Substitutions in an antibody Fv directed at a Chlamydiota NET domain

The target was the NET domain-containing protein of Chlamydiota bacterium.

Target sequence (residues cited without a prefix): MDSKEYEKRRYFLESLKKLHASEYGDIVRILKQEGVTYSENTNGIFFDVSKITQKAFNALEKFMNFVNMNRKELADREKIINKLSSHPK

Starting Fv (heavy chain H: and light chain L:, each numbered sequentially): VH: EVQLVESGGGLIQPGGSLRLSCSASEFTLSEYVITWVRQAPGKGLEWVSIIFQSGDTNYADSVKGRFSISRDDSRNTLYLQMNSLRAEDTAVYYCAREPDFISIFDGPVGLGIWGQGTMVTVSS VL: QSALTQPPSASGSPGQSVTISCTGTRSDVGNLEFVSWYQQHPGKAPKLIISEVSARPSGVPARFSGSKSGNRASLTVSGLQTEDEADYYCSSDLKGSGKKVFGTGTKVTVL

All structures and effects described here were predicted by computation, and none was measured experimentally.

The first step placed glutamate, leucine and serine in place of H:Asp100, H:Ile104 and H:Asp106, all in CDR-H3. The modelled interaction became weaker than that of the starting design, which remained the reference. Neither molecule could be positioned reliably on the target, so the comparison was uncertain and had no structural explanation.

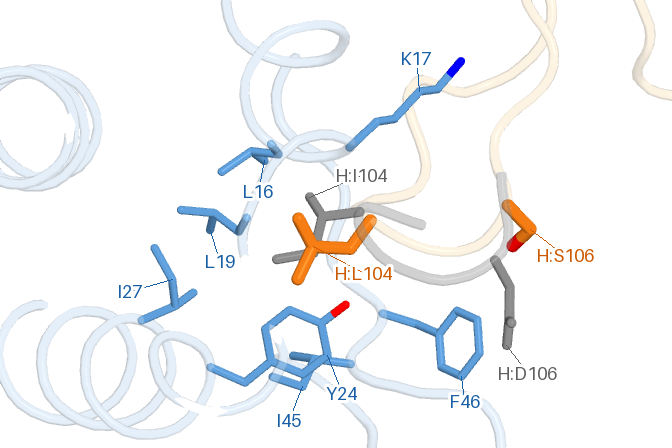
Leucine for H:Ile104 and serine for H:Asp106 near Leu16, Tyr24 and Ile45, with old side chains in grey, new ones in orange and target residues in blue. Each close-up shows one of several predicted models, with close polar atoms joined by dashes; some don't hold up in repeat predictions, and the text doesn't count them.

Glutamate in place of both H:Phe101 and H:Asp106, with threonine in place of H:Val109, also weakened the modelled interaction. The loop had become more polar, but the binding mode was still unresolved and no contact could be held responsible.

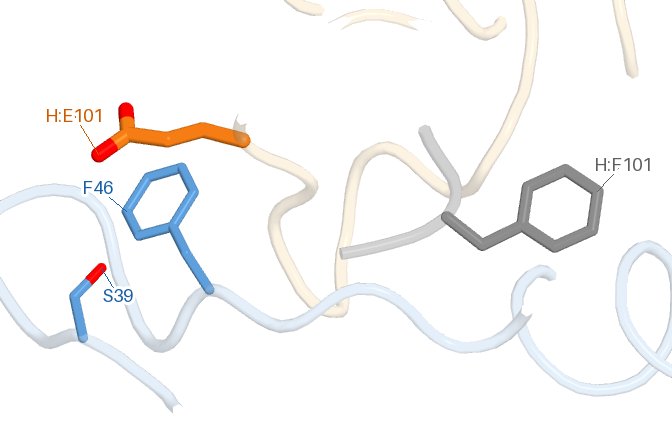
Glutamate for H:Phe101 with Ser39 and Phe46, the old binder superimposed on the new pose.

The third step introduced alanine in place of H:Ser54, glycine in place of H:Ile102, proline in place of H:Phe105 and threonine in place of H:Pro108. The modelled interaction grew stronger, and this design became the reference. A defined pose emerged, in which H:Ala54 of CDR-H2 lay against Asp2 and formed a main-chain hydrogen bond with Met1. The new CDR-H3 residues made only glancing contacts, H:Gly102 near Phe47, H:Pro105 near Tyr24 and H:Thr108 near Phe46. Adding a glycine and relocating a proline may have reshaped the loop to fit, although no substitution could be credited individually.

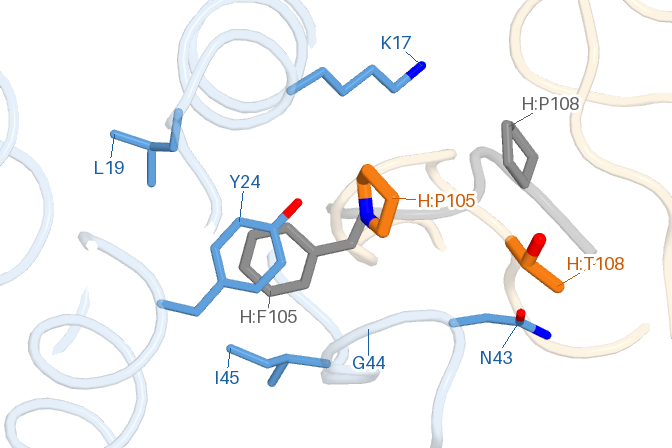
Proline for H:Phe105 and threonine for H:Pro108 near Lys17, Tyr24, Asn43 and Gly44.

Threonine in place of H:Ala54, glycine in place of H:Ser103, serine in place of H:Val109 and lysine in place of L:Asp93 left the modelled interaction much weaker. The pose could no longer be trusted. In the reference, H:Ser103 had rested on Phe46, and L:Asp93 of CDR-L3 had formed a salt bridge with Arg10. A lysine facing that arginine would be expected to repel it, which was one plausible cause.

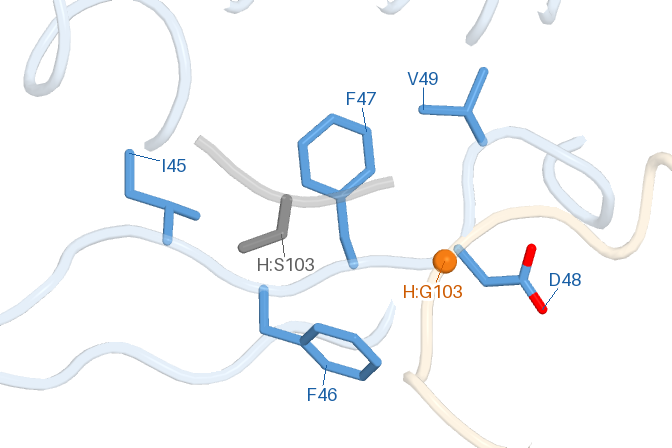
Glycine for H:Ser103 beside Ile45, Phe46 and Phe47, superimposed on the reference pose.

The fifth step combined leucine in place of H:Phe52, lysine in place of L:Asp93 and glutamine in place of L:Gly96. The modelled interaction weakened sharply, again without a dependable pose. Besides repeating the charge reversal, the step removed a CDR-H2 ring that had covered Asp2, Ser3 and Tyr6, and added a side chain where the binder's backbone had bonded to Glu7.

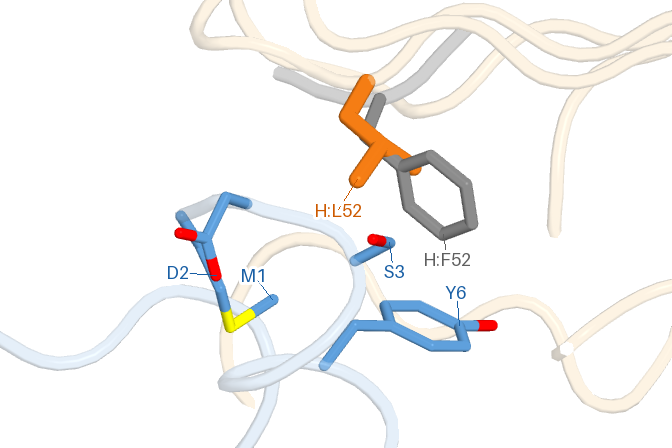
Leucine for H:Phe52 near Asp2, Ser3 and Tyr6, superimposed on the reference pose.

With asparagine in place of H:Gly102, leucine in place of H:Ile104, and glycine in place of both H:Asp106 and L:Asp93, the modelled interaction was weaker. The leucine kept the hydrophobic contacts with Leu16 and Tyr24 and lay against Ile45, but the main-chain bond to Ile45 disappeared. The Arg10 salt bridge and the contact of L:Lys95 with Tyr11 were also lost. New contacts of H:Ser103 with Phe47 and L:Phe34 with Glu14 apparently did not compensate.

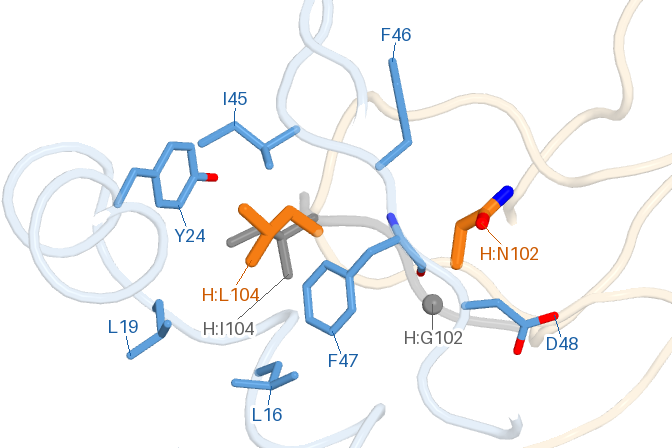
Leucine for H:Ile104 and asparagine for H:Gly102 among Leu16, Tyr24, Ile45 and Phe47.

Next came tyrosine in place of H:Phe101 and histidine in place of both L:Glu33 and L:Gly96. This weakened the modelled interaction and left the pose uncertain. H:Phe101 had been enclosed by Tyr6, Arg9, Arg10, Val49 and Ser50, with its backbone bonded to Val49. Such a site may have had little room for a hydroxyl group, though the histidines could equally have been responsible.

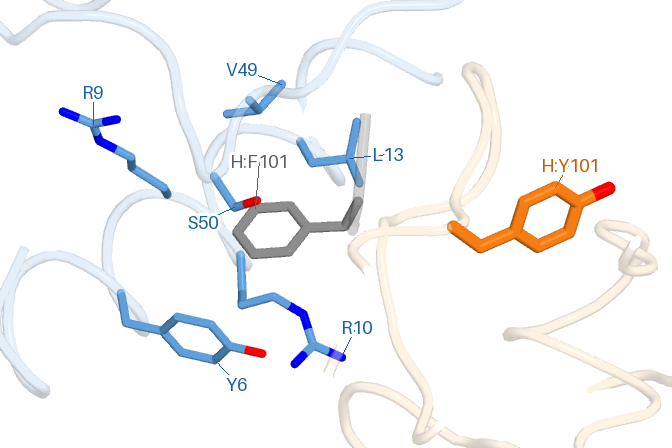
Tyrosine for H:Phe101 among Tyr6, Arg9, Arg10 and Val49, superimposed on the reference pose.

Phenylalanine in place of H:Tyr32, aspartate in place of H:Gly110 and alanine in place of L:Asp93 left the modelled interaction essentially unchanged, and the reference was retained. The CDR-H1 ring met Lys51 with or without its hydroxyl, and H:Asp110 made no lasting contact. The Arg10 salt bridge vanished, suggesting that it was dispensable here. Its loss may have been offset by a new bond from the H:Glu31 backbone to Lys51, or by L:Lys100 no longer lying near the like-charged Arg10.

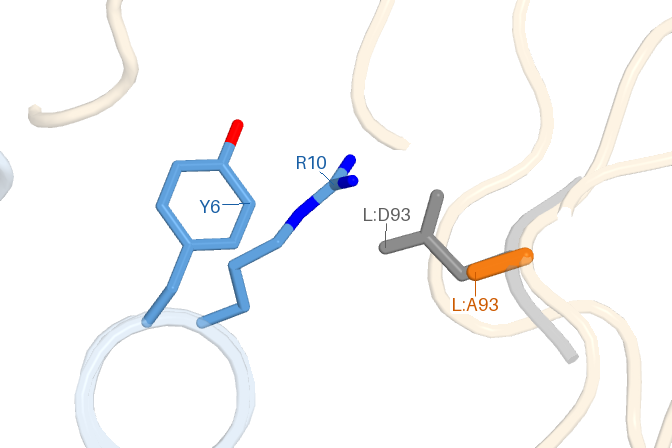
Alanine for L:Asp93 beside Tyr6 and Arg10.

The ninth step put phenylalanine in place of H:Val33, methionine in place of L:Phe34, arginine in place of L:Asp93 and tyrosine in place of L:Leu94. A large weakening of the modelled interaction followed, and the complex became ill-defined. H:Val33 had touched Tyr6, while L:Phe34 had lain across Arg10 and Tyr11. Crowding along this helix was possible, and a positive residue had again been placed opposite Arg10.

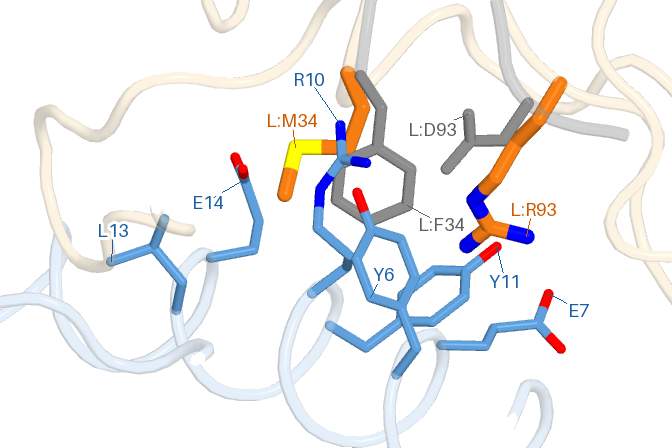
Methionine for L:Phe34 and arginine for L:Asp93 near Arg10, Tyr11 and Glu14, superimposed on the reference pose.

Tyrosine in place of both H:Phe52 and H:Ala54, threonine in place of H:Asp56 and histidine in place of H:Ser103 made the modelled interaction far weaker. No reliable pose remained. CDR-H2 had held the target's amino terminus, with H:Asp56 hydrogen bonded to the side chain and backbone of Ser3. Losing that carboxylate while enlarging its neighbours may have spoiled the fit.

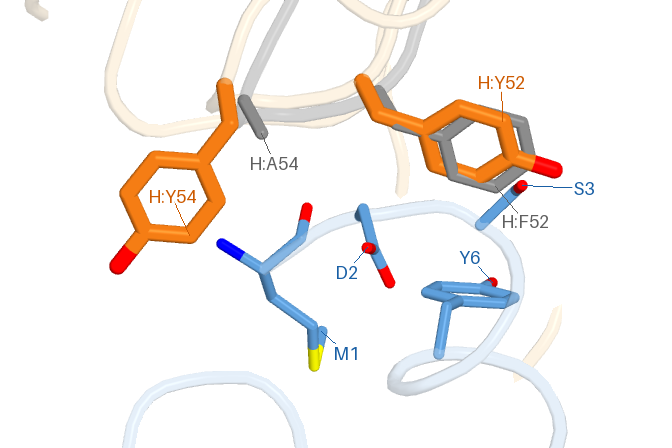
Tyrosine for H:Ala54 and H:Phe52 near Met1, Asp2, Ser3 and Tyr6, superimposed on the reference pose.

The eleventh step used threonine in place of H:Ser103, tyrosine in place of L:Phe34 and arginine in place of L:Lys95. The modelled interaction became weaker. The contacts did not explain this: both light-chain residues kept their partners, and the threonine added hydrogen bonds to the backbones of Ile45 and Phe47.

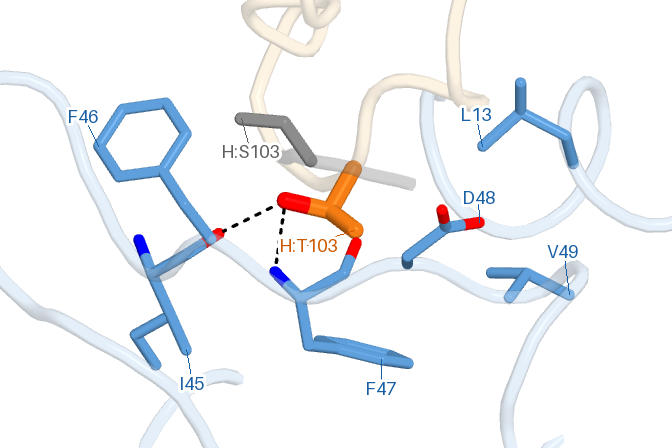
Threonine for H:Ser103 beside Ile45, Phe46 and Phe47.

Tryptophan in place of H:Phe52, lysine in place of H:Asp100, isoleucine in place of H:Phe101 and aspartate in place of L:Glu33 likewise weakened the modelled interaction. The isoleucine reached Tyr6, Arg10 and Leu13, but not Arg9, Val49 or Ser50, and the backbone bond to Val49 was gone. H:Lys100 gave up the salt bridge with Lys51, the tryptophan lost Asp2, and L:Asp33 sat close to the like-charged Glu14. Any of these could have contributed.

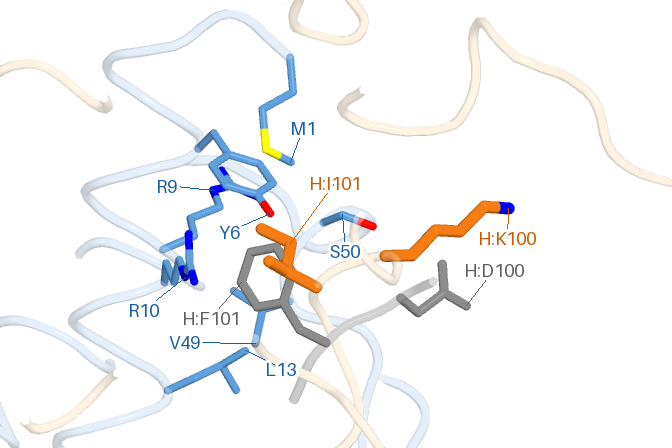
Isoleucine for H:Phe101 and lysine for H:Asp100 near Tyr6, Arg10, Val49 and Ser50.

The thirteenth step brought leucine in place of H:Ile104, arginine in place of H:Leu111 and phenylalanine in place of L:Glu33. The modelled interaction strengthened, and the variant became the reference. Where the CDR-L1 glutamate had only grazed Tyr11 and Glu14, the new ring lay against both and against Arg10. An uncharged aromatic surface plausibly suited this helix face better than an acid near Glu14. Meanwhile L:Phe34 exchanged Tyr11 for Leu13, L:Glu52 also reached Leu13, and H:Ser103 gained a main-chain bond with Phe47. H:Leu104 left Leu16 and Tyr24 for Asp48, and H:Arg111 made no stable contact. The individual contributions were not separated.

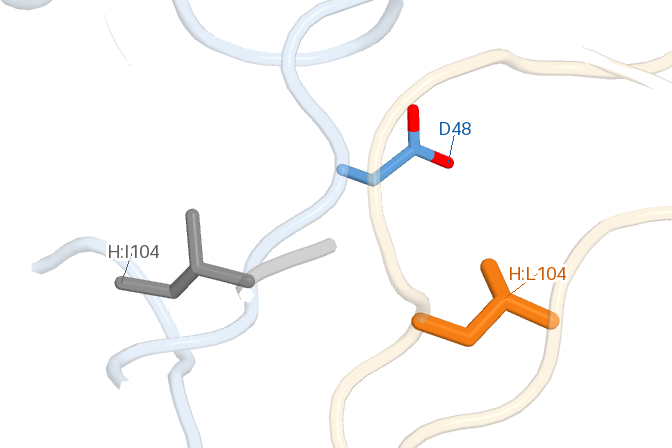
Leucine for H:Ile104 beside Asp48, the old binder superimposed on the new pose.

When methionine stood in place of H:Phe52, leucine in place of H:Pro105 and histidine in place of L:Lys95, the modelled interaction was much weaker. Each position kept the same target neighbours, so the contacts offered no explanation. Losing the flat ring against Tyr6 or the proline's restraint on CDR-H3 remained possible causes.

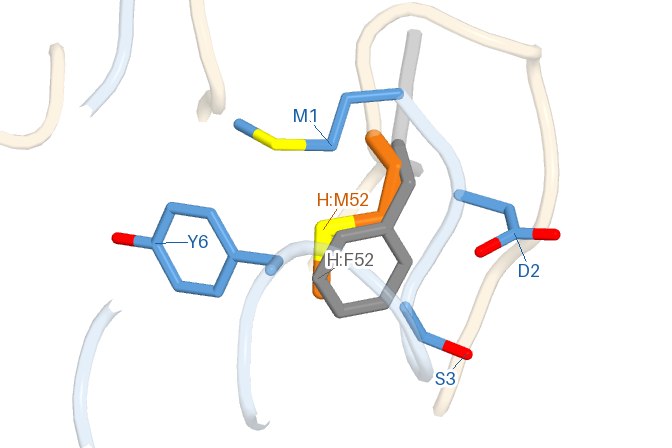
Methionine for H:Phe52 near Asp2, Ser3 and Tyr6.

The fifteenth step comprised threonine in place of H:Glu31, isoleucine in place of H:Phe52, asparagine in place of H:Gly102 and glycine in place of L:Asp93. It greatly weakened the modelled interaction and gave no credible pose. The ring at Tyr6 and the Arg10 salt bridge were removed together, the residue bonded to Lys51 was altered, and the asparagine may have restricted the loop near Phe47.

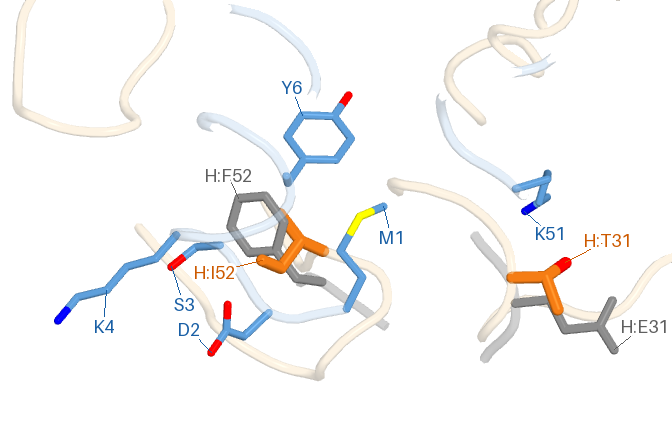
Isoleucine for H:Phe52 and threonine for H:Glu31 near Ser3, Tyr6 and Lys51, superimposed on the reference pose.

Phenylalanine in place of H:Tyr32, tryptophan in place of H:Asp100, leucine in place of H:Phe101 and tyrosine in place of L:Phe34 gave a weaker modelled interaction. The pose shifted. The tryptophan occupied the site formed by Tyr6, Arg9, Arg10 and Leu13 and took over the backbone bond to Val49, while H:Leu101 moved to Phe46 and Phe47. That another ring filled the site suggested a preference for aromatic groups. However, the bond from H:Ser103 to Phe47 and the Arg10 salt bridge were lost, and new polar contacts from H:Glu31, H:Gln53 and L:Tyr34 seemed not to make up the difference.

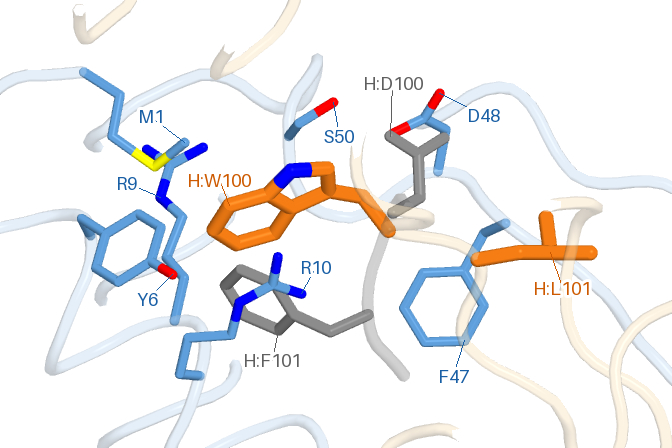
Tryptophan for H:Asp100 and leucine for H:Phe101 near Tyr6, Arg9, Arg10 and Phe47, the old binder superimposed on the new pose.

The seventeenth step set methionine in place of H:Phe52, tyrosine in place of H:Ala54 and valine in place of H:Ser103. The modelled interaction fell to a far weaker level, with the pose unresolved. H:Ala54 and H:Ser103 had made main-chain bonds with Met1 and Phe47, respectively, and bulkier side chains may have hindered such close approaches.

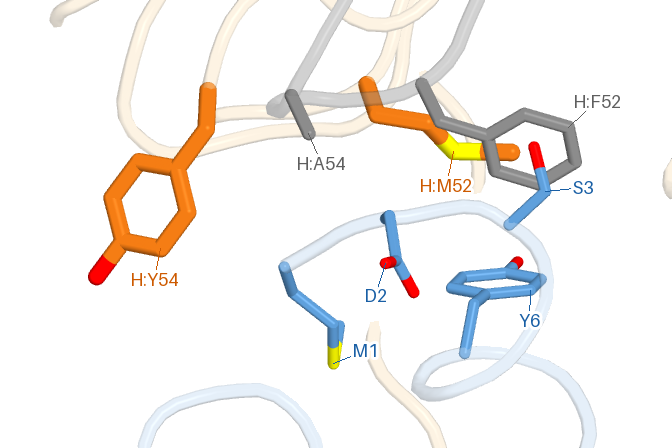
Methionine for H:Phe52 and tyrosine for H:Ala54 near Met1, Asp2, Ser3 and Tyr6.

Glutamate in place of H:Asp100, this time alone, made the modelled interaction stronger and was carried forward. The longer side chain lay against Phe46 and stayed near the like-charged Asp48, giving up the hydrogen bond to Ser50 and the salt bridge with Lys51. H:Leu104 gained Leu16 and Lys17, and the H:Ser103 backbone bonded to Lys17 instead of Phe47. The benefit therefore probably came from a reseating of CDR-H3 rather than from charge pairing. The same substitution had been part of the weaker variant in the first step, so its value may have depended on the surrounding loop.

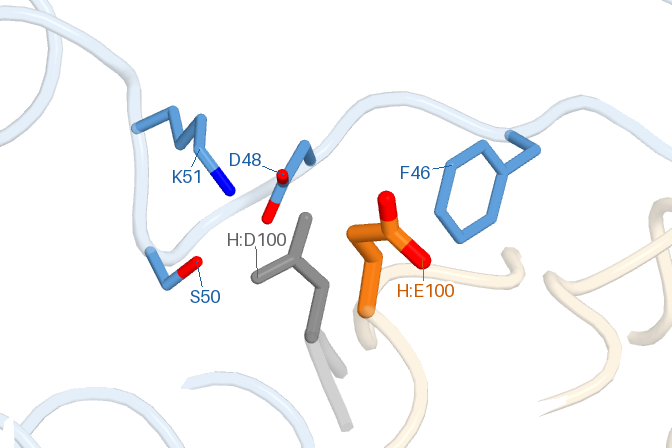
Glutamate for H:Asp100 among Phe46, Asp48, Ser50 and Lys51.

This design was the best overall, with a modelled interaction far stronger than at the start, although its interface was predicted with only moderate confidence. It had acquired H:Ala54, H:Glu100, H:Gly102, H:Leu104, H:Pro105, H:Thr108, H:Arg111 and L:Phe33.

Final Fv: VH: EVQLVESGGGLIQPGGSLRLSCSASEFTLSEYVITWVRQAPGKGLEWVSIIFQAGDTNYADSVKGRFSISRDDSRNTLYLQMNSLRAEDTAVYYCAREPEFGSLPDGTVGRGIWGQGTMVTVSS VL: QSALTQPPSASGSPGQSVTISCTGTRSDVGNLFFVSWYQQHPGKAPKLIISEVSARPSGVPARFSGSKSGNRASLTVSGLQTEDEADYYCSSDLKGSGKKVFGTGTKVTVL

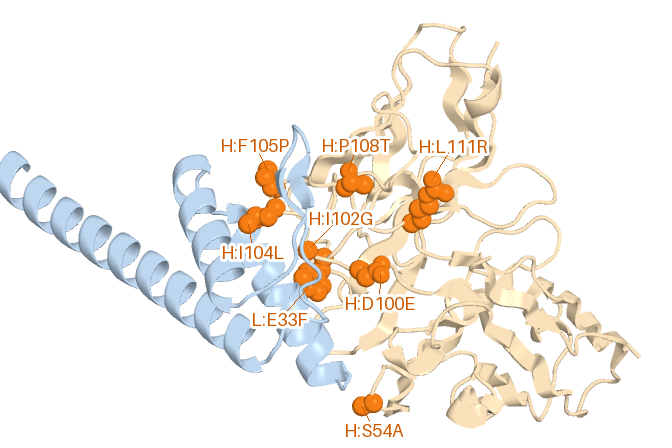
The final complex, with the target in pale blue, the binder in pale orange and side chains that differ from the start as orange spheres.

Taken together, the predictions favoured aromatic cover of the target's first helix: H:Phe101 in the site bounded by Tyr6, Arg9, Arg10, Leu13 and Val49, H:Phe52 against Ser3 and Tyr6, and L:Phe33 and L:Phe34 along the face from Arg10 to Glu14. They also favoured a CDR-H3 able to pair its backbone with Ile45, Phe47 and Val49, with small residues at H:102 and H:103, leucine at H:104 against Leu16 and Tyr24, proline at H:105 and glutamate at H:100 beside Phe46. At the edges, the preferred design had a small H:Ala54 at Met1, H:Asp56 bonded to Ser3, and salt bridges from L:Asp93 to Arg10, L:Glu52 to Lys17 and L:Lys68 to Glu14.

The predictions argued against a positive charge at L:93, although alanine was tolerated there, and against replacing H:Phe52, H:Phe101 or H:Ser103 or enlarging H:Ala54. Because these substitutions were always made alongside others, the cautions rested on recurring patterns rather than isolated effects.